Student: A loop proline, flanked by a phenylalanine and an aspartate, marks this site on demethylmenaquinone methyltransferase from Nitrospirota.

The target is: MVRAERSPIHDQPEEAAKAVSTWSGQAREQAVQRMFTAIAGVYDLNNTLLSFGLHHHWKRLTASYVPTVTNGRALDIGAGTADLALLIEPKMGREGHVIASDLNHAMLAEGLRKVTGRGLRDRITCLQANAEQLGFPDETFHAVTTGFCMRNVGNLTQAFTEIRRVLRPGGRFVCLEFSRPAYGWLRGLYDWYSFRLLPWIGTKVARDRTGVYEYLPASIRTFPDQERLATLLREAGFSRVEYRNLTGGIVAIHVATK

The starting nanobody is: QVQLQESGGGLVQAGGSLRLSCAASGRTLSTMFMGWFRQAPGKEREFVATILLIFGITYYTDSVKGRFTISRDNAKNTVYLQMNSLKPDDTAVYYCAAPNRATSKISNQDTYDYWGQGTQVTVSS

Backbone model:
């Protein structure tokens, strides 16, 4: 018996968001890891499509919120191909160091090639880490950054607790992530692009079998909006939380101080 | 795939000093900590000291703070434990250890995957 289960296609943004929300804990981590392994070589292209090419500019602005310190220690979580880590490296001073961490080995390999090609292996170390259990002692870092990875984390509250734990007192967490556009027309336009055009491109052009072009937009819909994210950060114990909308609220930068 | 070799143990009188070395071979770039545990006769293995290799940040158990100093030579892939003002209670087999992955539980021996064979330190009264 064939039901009209295809009717979710017309409500795809809400249905996709609901499907993503049923992934939790280890199951979500495994599914996300398989997907990113499959696309590691084209990861920047996917971000460019979702951002219309603006993600490089957003990352530069995100890095500007990272304080300049002498002998600084910074952690970039979900570093992917290390773009944000490369931008924050100069902020850590001549003797400083950045750890570019990711759960996905294929992403780390791409990041290591980029770091090596820039001659920065003495300044940036790529290593595997889980945002929910970072594996660093208390108060290790002056700054922690994330760029477009927090929507993929299975337990967001646990990740924020870990991020606060590894920050020194007065340390700063800077989070760049897709958020809720401020205008209804902009939300509608971005939903059409994300849930109609991008999946079509994934099917016809990239011949995607992983589901990545459906997952990435859906993960944005399940992620907290600007105020909700700020509340979660305050509940995790950050003493000061501010945010800035970019591109009409399509993305936001949150800055949280320990 | 990481092999750890301790050296520098021996017999020393109370109040004396001894320097232990731990050389790593076959090390991958994923090794973040190298440290020391010790086991006295009839007792459980206990944490002594560890160093976060990238940053040189050191961690010590309370009973050795101010007396023991852990240091590193990353060029030689070697970690040192300088033990000063030794007491008979410091008598133990000292083990070098390293985890396979990052850990926040630096004093928990279960998080360390690679172990040396141990070196005996005996402090006579």
């Amino acid at each position: 018996m064939v039901r009209a289960e295809r009717s979710p296609i017309h409500d795809q943004p809400e249905e996709a968001a609901k499907a993503v929300s049923t992934w939790s804990g280890q199951a979500r981590e495994q599914a996300v890891q398989r997907m990113f392994t499959a696309i590691a070589g084209v990861y920047d292209l996917n971000n460019t499509l979702l951002s219309f090419g603006l993600h490089h500019h957003w990352k530069r602005l995100t890095a500007s919120y990272v304080p300049t310190v002498t002998n600084g220690r910074a952690l970039d979580i979900g570093a992917g191909t290390a773009d944000l880590a490369l931008l924050i490296e100069p902020k850590m001073g001549r003797e400083g160091h950045v750890i570019a961490s990711d759960l996905n080995h294929a992403m780390l390999a791409e990041g290591l090639r980029k770091v090596t090609g820039r001659g920065l292996r003495d300044r940036i170390t790529c290593l595997q880490a889980n945002a929910e259990q970072l594996g660093f002692p208390d108060e290790t870092f002056h700054a922690v950054t994330t760029g477009f990875c927090m929507r993929n984390v299975g337990n967001l509250t646990q990740a924020f607790t870990e991020i606060r734990r590894v920050l020194r007192p007065g340390g700063r967490f800077v989070c760049l992530e897709f958020s809720r556009p401020a205008y209804g027309w902009l939300r509608g336009l971005y939903d059409w692009y994300s849930f109609r055009l991008l999946p079509w491109i994934g099917t016809k052009v990239a011949r995607d079998r992983t589901g990545v072009y459906e997952y990435l937009p859906a993960s944005i819909r399940t992620f907290p909006d600007q105020e909700r994210l700020a509340t979660l950060l305050r509940e995790a114990g950050f003493s000061r939380v501010e945010y800035r909308n970019l591109t009409g609220g399509i993305v936001a930068i949150h800055v949280a101080t320990k | 795939q990481v092999q750890l070799q301790e050296s520098g143990g021996g017999l020393v009188q109370a109040g004396g000093s001894l320097r232990l070395s731990c050389a790593a071979s076959g090390r991958t770039l994923s090794t973040m900590f190298m440290g020391w545990f010790r086991q006295a006769p009839g007792k459980e293995r206990e944490f002594v000291a560890t160093i976060l290799l990238i940053f040189g940040i050191t961690y010590y158990t309370d009973s050795v703070k101010g007396r023991f100093t852990i240091s590193r030579d990353n060029a030689k892939n070697t970690v040192y434990l300088q033990m000063n003002s030794l007491k008979p209670d410091d008598t133990a087999v000292y083990y070098c250890a390293a985890p396979n992955r990052a850990t926040s539980k630096i004093s928990n021996q279960d998080t360390y995957d690679y172990w040396g064979q141990g070196t005996q330190v005996t402090v006579s009264s």

How do they meet?

Tutor: The structures and every effect on binding here come from computation, not experiment. Numbering runs sequentially along each chain, without an antibody scheme. The binder's Phe33 and Tyr59 rest on that proline, Pro137, while its Phe55 lies against the target's Arg73, His97, Ile99, Thr140 and Phe141. Each round builds on the best design so far, the parent sequence.

Student: What does P99M do to affinity?

Tutor: It reduces predicted affinity. The binder's Pro99, in CDR3, has no steady contact, yet with methionine no reliable pose emerges. Perhaps proline's rigid ring shapes the loop.

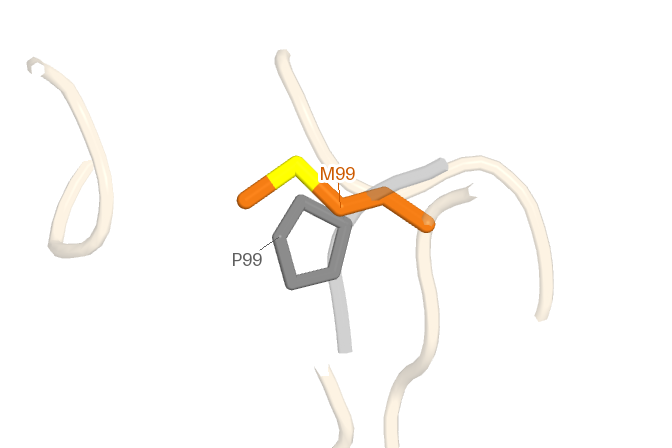
P99M, with no target residue close enough to draw; close-ups show old side chains gray, new ones orange and target residues blue. Here and below, any dashes link polar atoms that lie close in one sampled model; the description keeps to bonds found in a majority of the models.

Student: Is F55H/T103W/S104W worth it?

Tutor: Probably not; binding is predicted to fall, and the pose becomes uncertain. Polar histidine replaces CDR2's well-surrounded Phe55. Bulky tryptophans replace Thr103, whose backbone hydrogen-bonds to the target's Gly135, and neighboring Ser104. Any could be responsible.

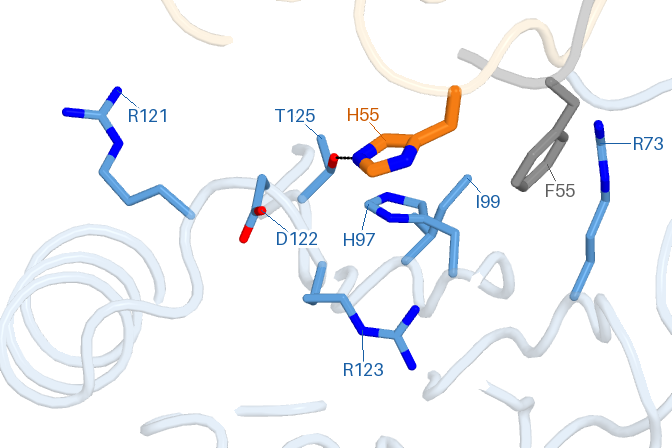
F55H with the target's Arg73, His97 and Ile99.

Student: Does F33H/F55Y help or harm?

Tutor: It harms predicted binding, leaving no dependable pose. Both binder rings become more polar, which may suit neither the target's Pro137 nor the patch around its Ile99.

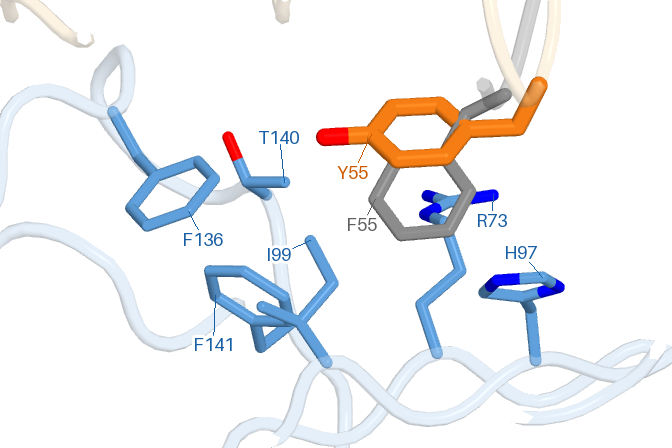
F55Y laid onto the parent's pose, with the target's Arg73, Ile99 and Phe141.

Student: Sort F33W/F55L/S104D: stronger, weaker or unchanged?

Tutor: Weaker, by prediction, with no settled pose. The ring against the target's Pro137 grows, position 55 loses its aromatic face, and an acid appears at 104. Their effects can't be separated.

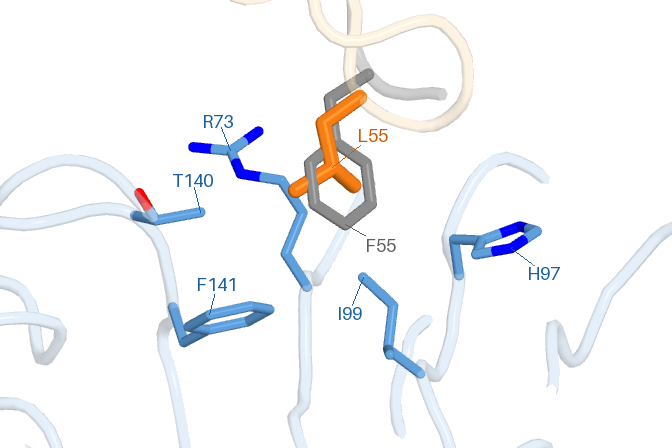
F55L with the target's Arg73, His97, Ile99 and Phe141.

Student: Would L29D/S104R give me a better binder?

Tutor: Yes, a better predicted binder, and the new parent sequence. Ser104 only grazes the target, whereas arginine forms a salt bridge with its Glu162 and leans on its Arg165, despite their like charges. That reach plausibly helps, though CDR1's position 29 may contribute without steady contact before or after.

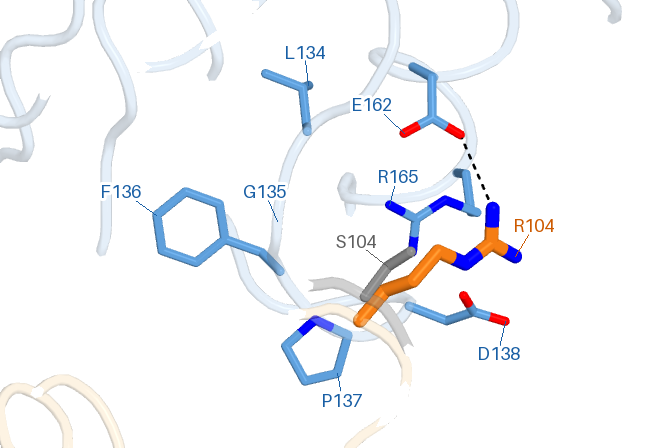
S104R with the target's Asp138, Glu162 and Arg165.

Student: What does D29N do to affinity?

Tutor: It lowers predicted affinity, and the pose becomes unreliable. The binder's Asp29 has no steady partner, so contacts don't explain this. Asparagine is similar in size but neutral, suggesting that charge matters.

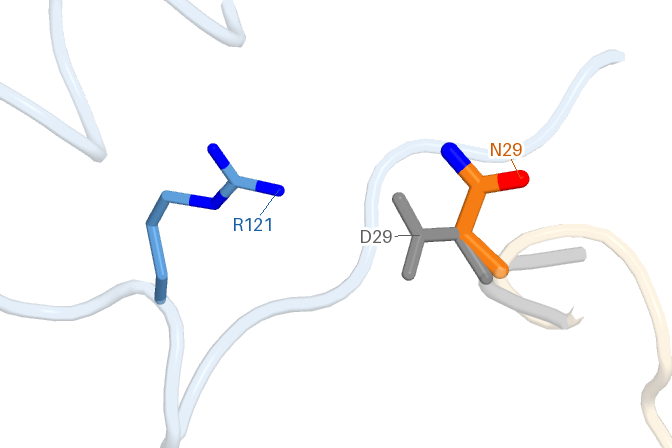
D29N laid onto the parent's pose, with the target's Arg121.

Student: Is F33Y/I54V/R101M worth it?

Tutor: Probably, yes. A gain is predicted, so all three carry forward. Tyr33 trades packing on the target's Pro137 for a hydrogen bond to its Gly135 backbone. Val54 keeps target Thr125 but exchanges His97 for Ile99. Met101 reaches the target's Leu103 and Asn130, where arginine had no steady contact.

The pose also shifts. The binder's Arg27 and Asp29 engage the target's His105, and Asp29 pairs backbones with its Gln128, while binder residues 57, 59 and 103 lose contacts. No single replacement can take the credit.

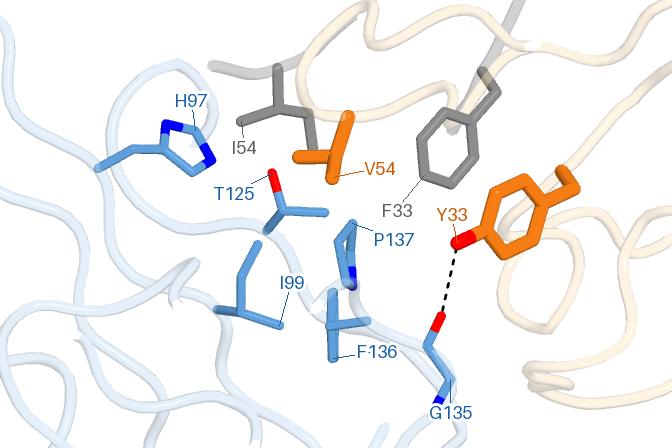
I54V and F33Y with the target's Ile99, Thr125, Gly135 and Pro137.

Student: Does F55E/A102V help or harm?

Tutor: It harms predicted binding badly, with no trustworthy pose. Glutamate puts a charge against the target's Ile99, Phe136 and Phe141, probably a poor exchange even with Arg73 nearby. Branched valine may also crowd the loop that the binder's Ala102 skims.

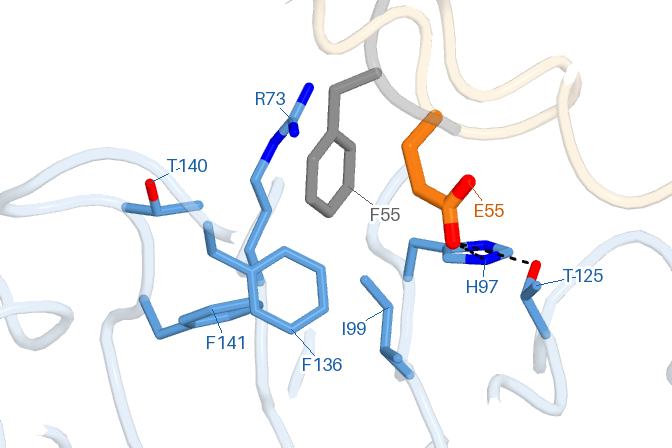
F55E with the target's Arg73, Ile99, Phe136 and Phe141.

Student: Which bin for D29F/V54I/M101F/I106V?

Tutor: Weaker predicted binder. Phe29 lies against the target's His105 and Leu108 but gives up aspartate's hydrogen bonds. Phe101 merely brushes target Gln128, losing methionine's contacts. Ile54 adds the target's His97, position 106 stays unengaged, and binder residues 27, 30 and 55 lose some packing. The losses seem to outweigh the gains.

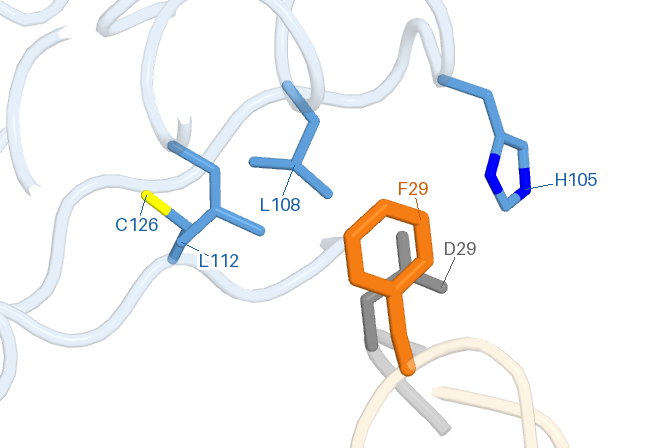
D29F with the target's His105, Leu108 and Leu112.

Student: Would R27N/L52T give me a better binder?

Tutor: No, a far worse one is predicted, without a credible pose. Arg27 rests on the target's His105, and Leu52 on its Pro137. Shorter, polar side chains may fail to cover either.

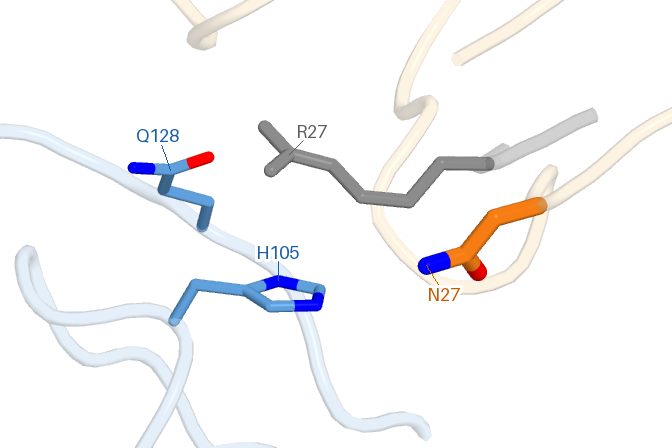
R27N with the target's His105 and Gln128.

Student: What does I57E/P99R/M101F do to affinity?

Tutor: It sharply reduces predicted affinity. Glu57 turns a faint contact into a salt bridge with the target's Arg73, and Phe101 keeps target Leu103 and Asn130 while adding Gln128 and Ala129. But the binder's Asp29 loses its hydrogen bonds and Ser30 its packing. Arg99 finds no partner, and removing proline may again disturb CDR3. New contacts don't guarantee a gain.

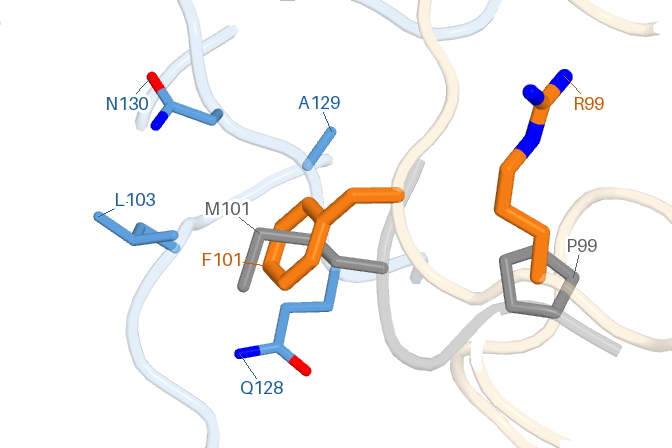
M101F and P99R with the target's Leu103, Gln128, Ala129 and Asn130.

Student: Is L52F/F55Y/R104L worth it?

Tutor: Probably not; binding is predicted to fall steeply, and no convincing pose remains. This adds bulk against the target's Pro137, puts a hydroxyl on the binder's Phe55, and removes the arginine lying along target Gly135 and Arg165. The blame can't be apportioned.

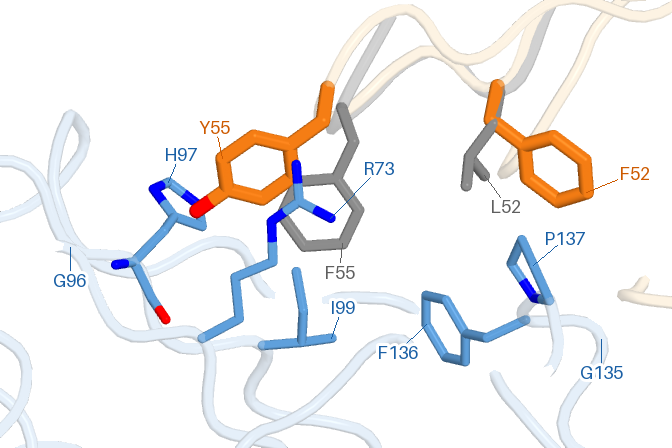
F55Y and L52F laid onto the parent's pose, with the target's Arg73, Ile99 and Pro137.

Student: Does M32A help or harm?

Tutor: It helps predicted binding and joins the parent sequence. Methionine in CDR1 touches the target's Leu127, Gly135 and Phe136; alanine keeps only Leu127. However, the binder's Ala102 now pairs backbones with target Gln128, Val54 reaches His97, and Ile57 settles on Pro137, although Asp29 and Ser30 lose their contacts. The smaller side chain apparently lets the other loops seat better.

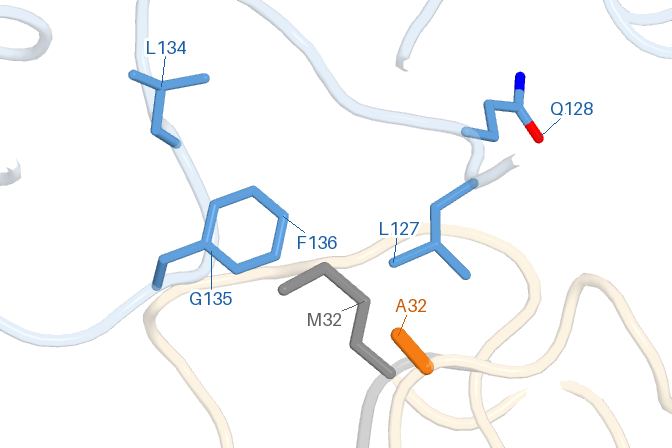
M32A with the target's Leu127, Gly135 and Phe136.

Student: Which bin for Y33N/I57Q?

Tutor: Weaker, by prediction. Asn33 loses tyrosine's hydrogen bond to the target's Gly135, presumably being too short, and polar Gln57 scarcely meets its Pro137. The binder's Ala32 also leaves target Leu127. Added packing by Val54 and Phe55 evidently doesn't compensate.

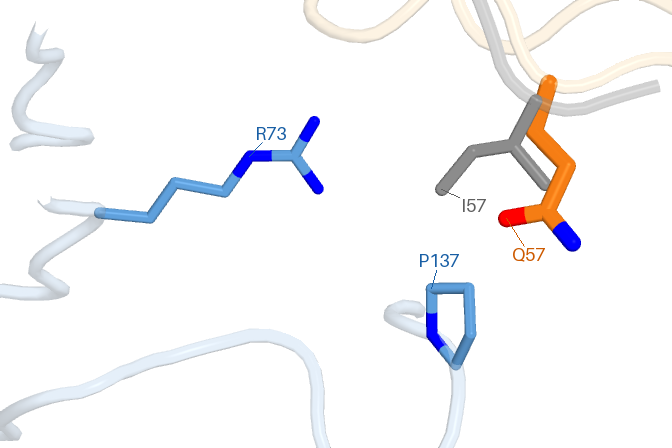
I57Q with the target's Arg73 and Pro137.

Student: Would Y33L/T103K give me a better binder?

Tutor: No, a much worse one is predicted. Leucine has no hydroxyl to bond with the target's Gly135, and Lys103, like the threonine, only skims the surface. The binder's Val54 gains target Ile99, but losing Tyr33 again looks costly, though lysine may share the blame.

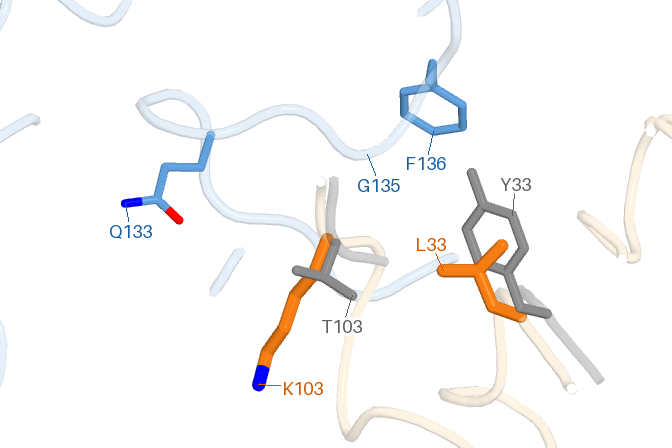
Y33L and T103K with the target's Gln133, Gly135 and Phe136.

Student: What does T31L/K105R/D110N/T111V do to affinity?

Tutor: It raises predicted affinity, and all four are kept. Position 31 still only grazes the target's Leu127, and the three CDR3 positions have no steady contact before or after. The binder's Arg104, however, gains packing on target Gly135 and a salt bridge with Asp138. The benefit may be indirect, through loop shape or charge.

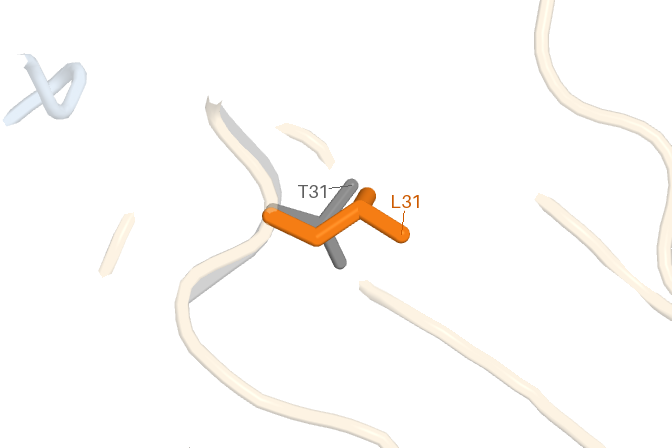
T31L, with no target residue close enough to draw.

Student: Which design comes out best overall?

Tutor: That last one, with a confidently modelled interface and far better predicted binding than the start: QVQLQESGGGLVQAGGSLRLSCAASGRTDSLAYMGWFRQAPGKEREFVATILLVFGITYYTDSVKGRFTISRDNAKNTVYLQMNSLKPDDTAVYYCAAPNMATRRISNQNVYDYWGQGTQVTVSS

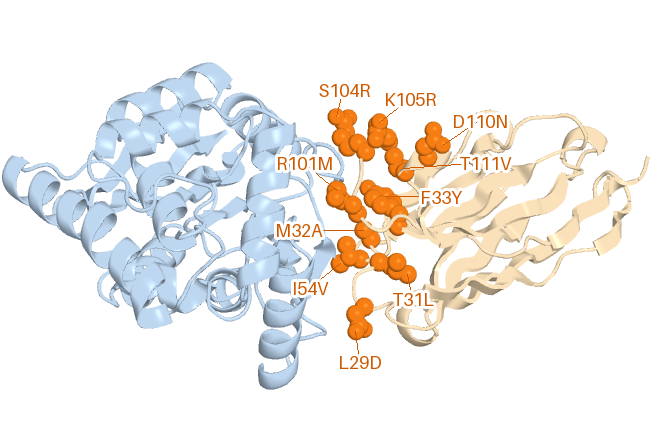
The final complex, with the target pale blue, the binder pale orange and side chains that differ from the start as orange spheres.

Student: So what does this target want from a binder?

Tutor: The predictions favor a hydrophobic CDR2: Phe55 against the target's Arg73, Ile99, Thr140 and Phe141, Val54 on His97, and Leu52 and Ile57 on Pro137. They favor backbone hydrogen bonds too, with Tyr33 reaching the target's Gly135 and Ala102 pairing with its Gln128. Position 32 does better small, and flexible Met101 covers the target's Leu103 and Gln128. Charges sit at the edges, where Asp29 ends up bridging to the target's Arg121 and Arg104 to its Asp138.

Avoid neutralizing Asp29, replacing Pro99 or restoring methionine at 32, each disfavored by a single replacement. Be wary of replacing Phe55, shortening Tyr33, making 52 or 57 polar, or putting phenylalanine at 101, although those predicted losses all involve several replacements at once.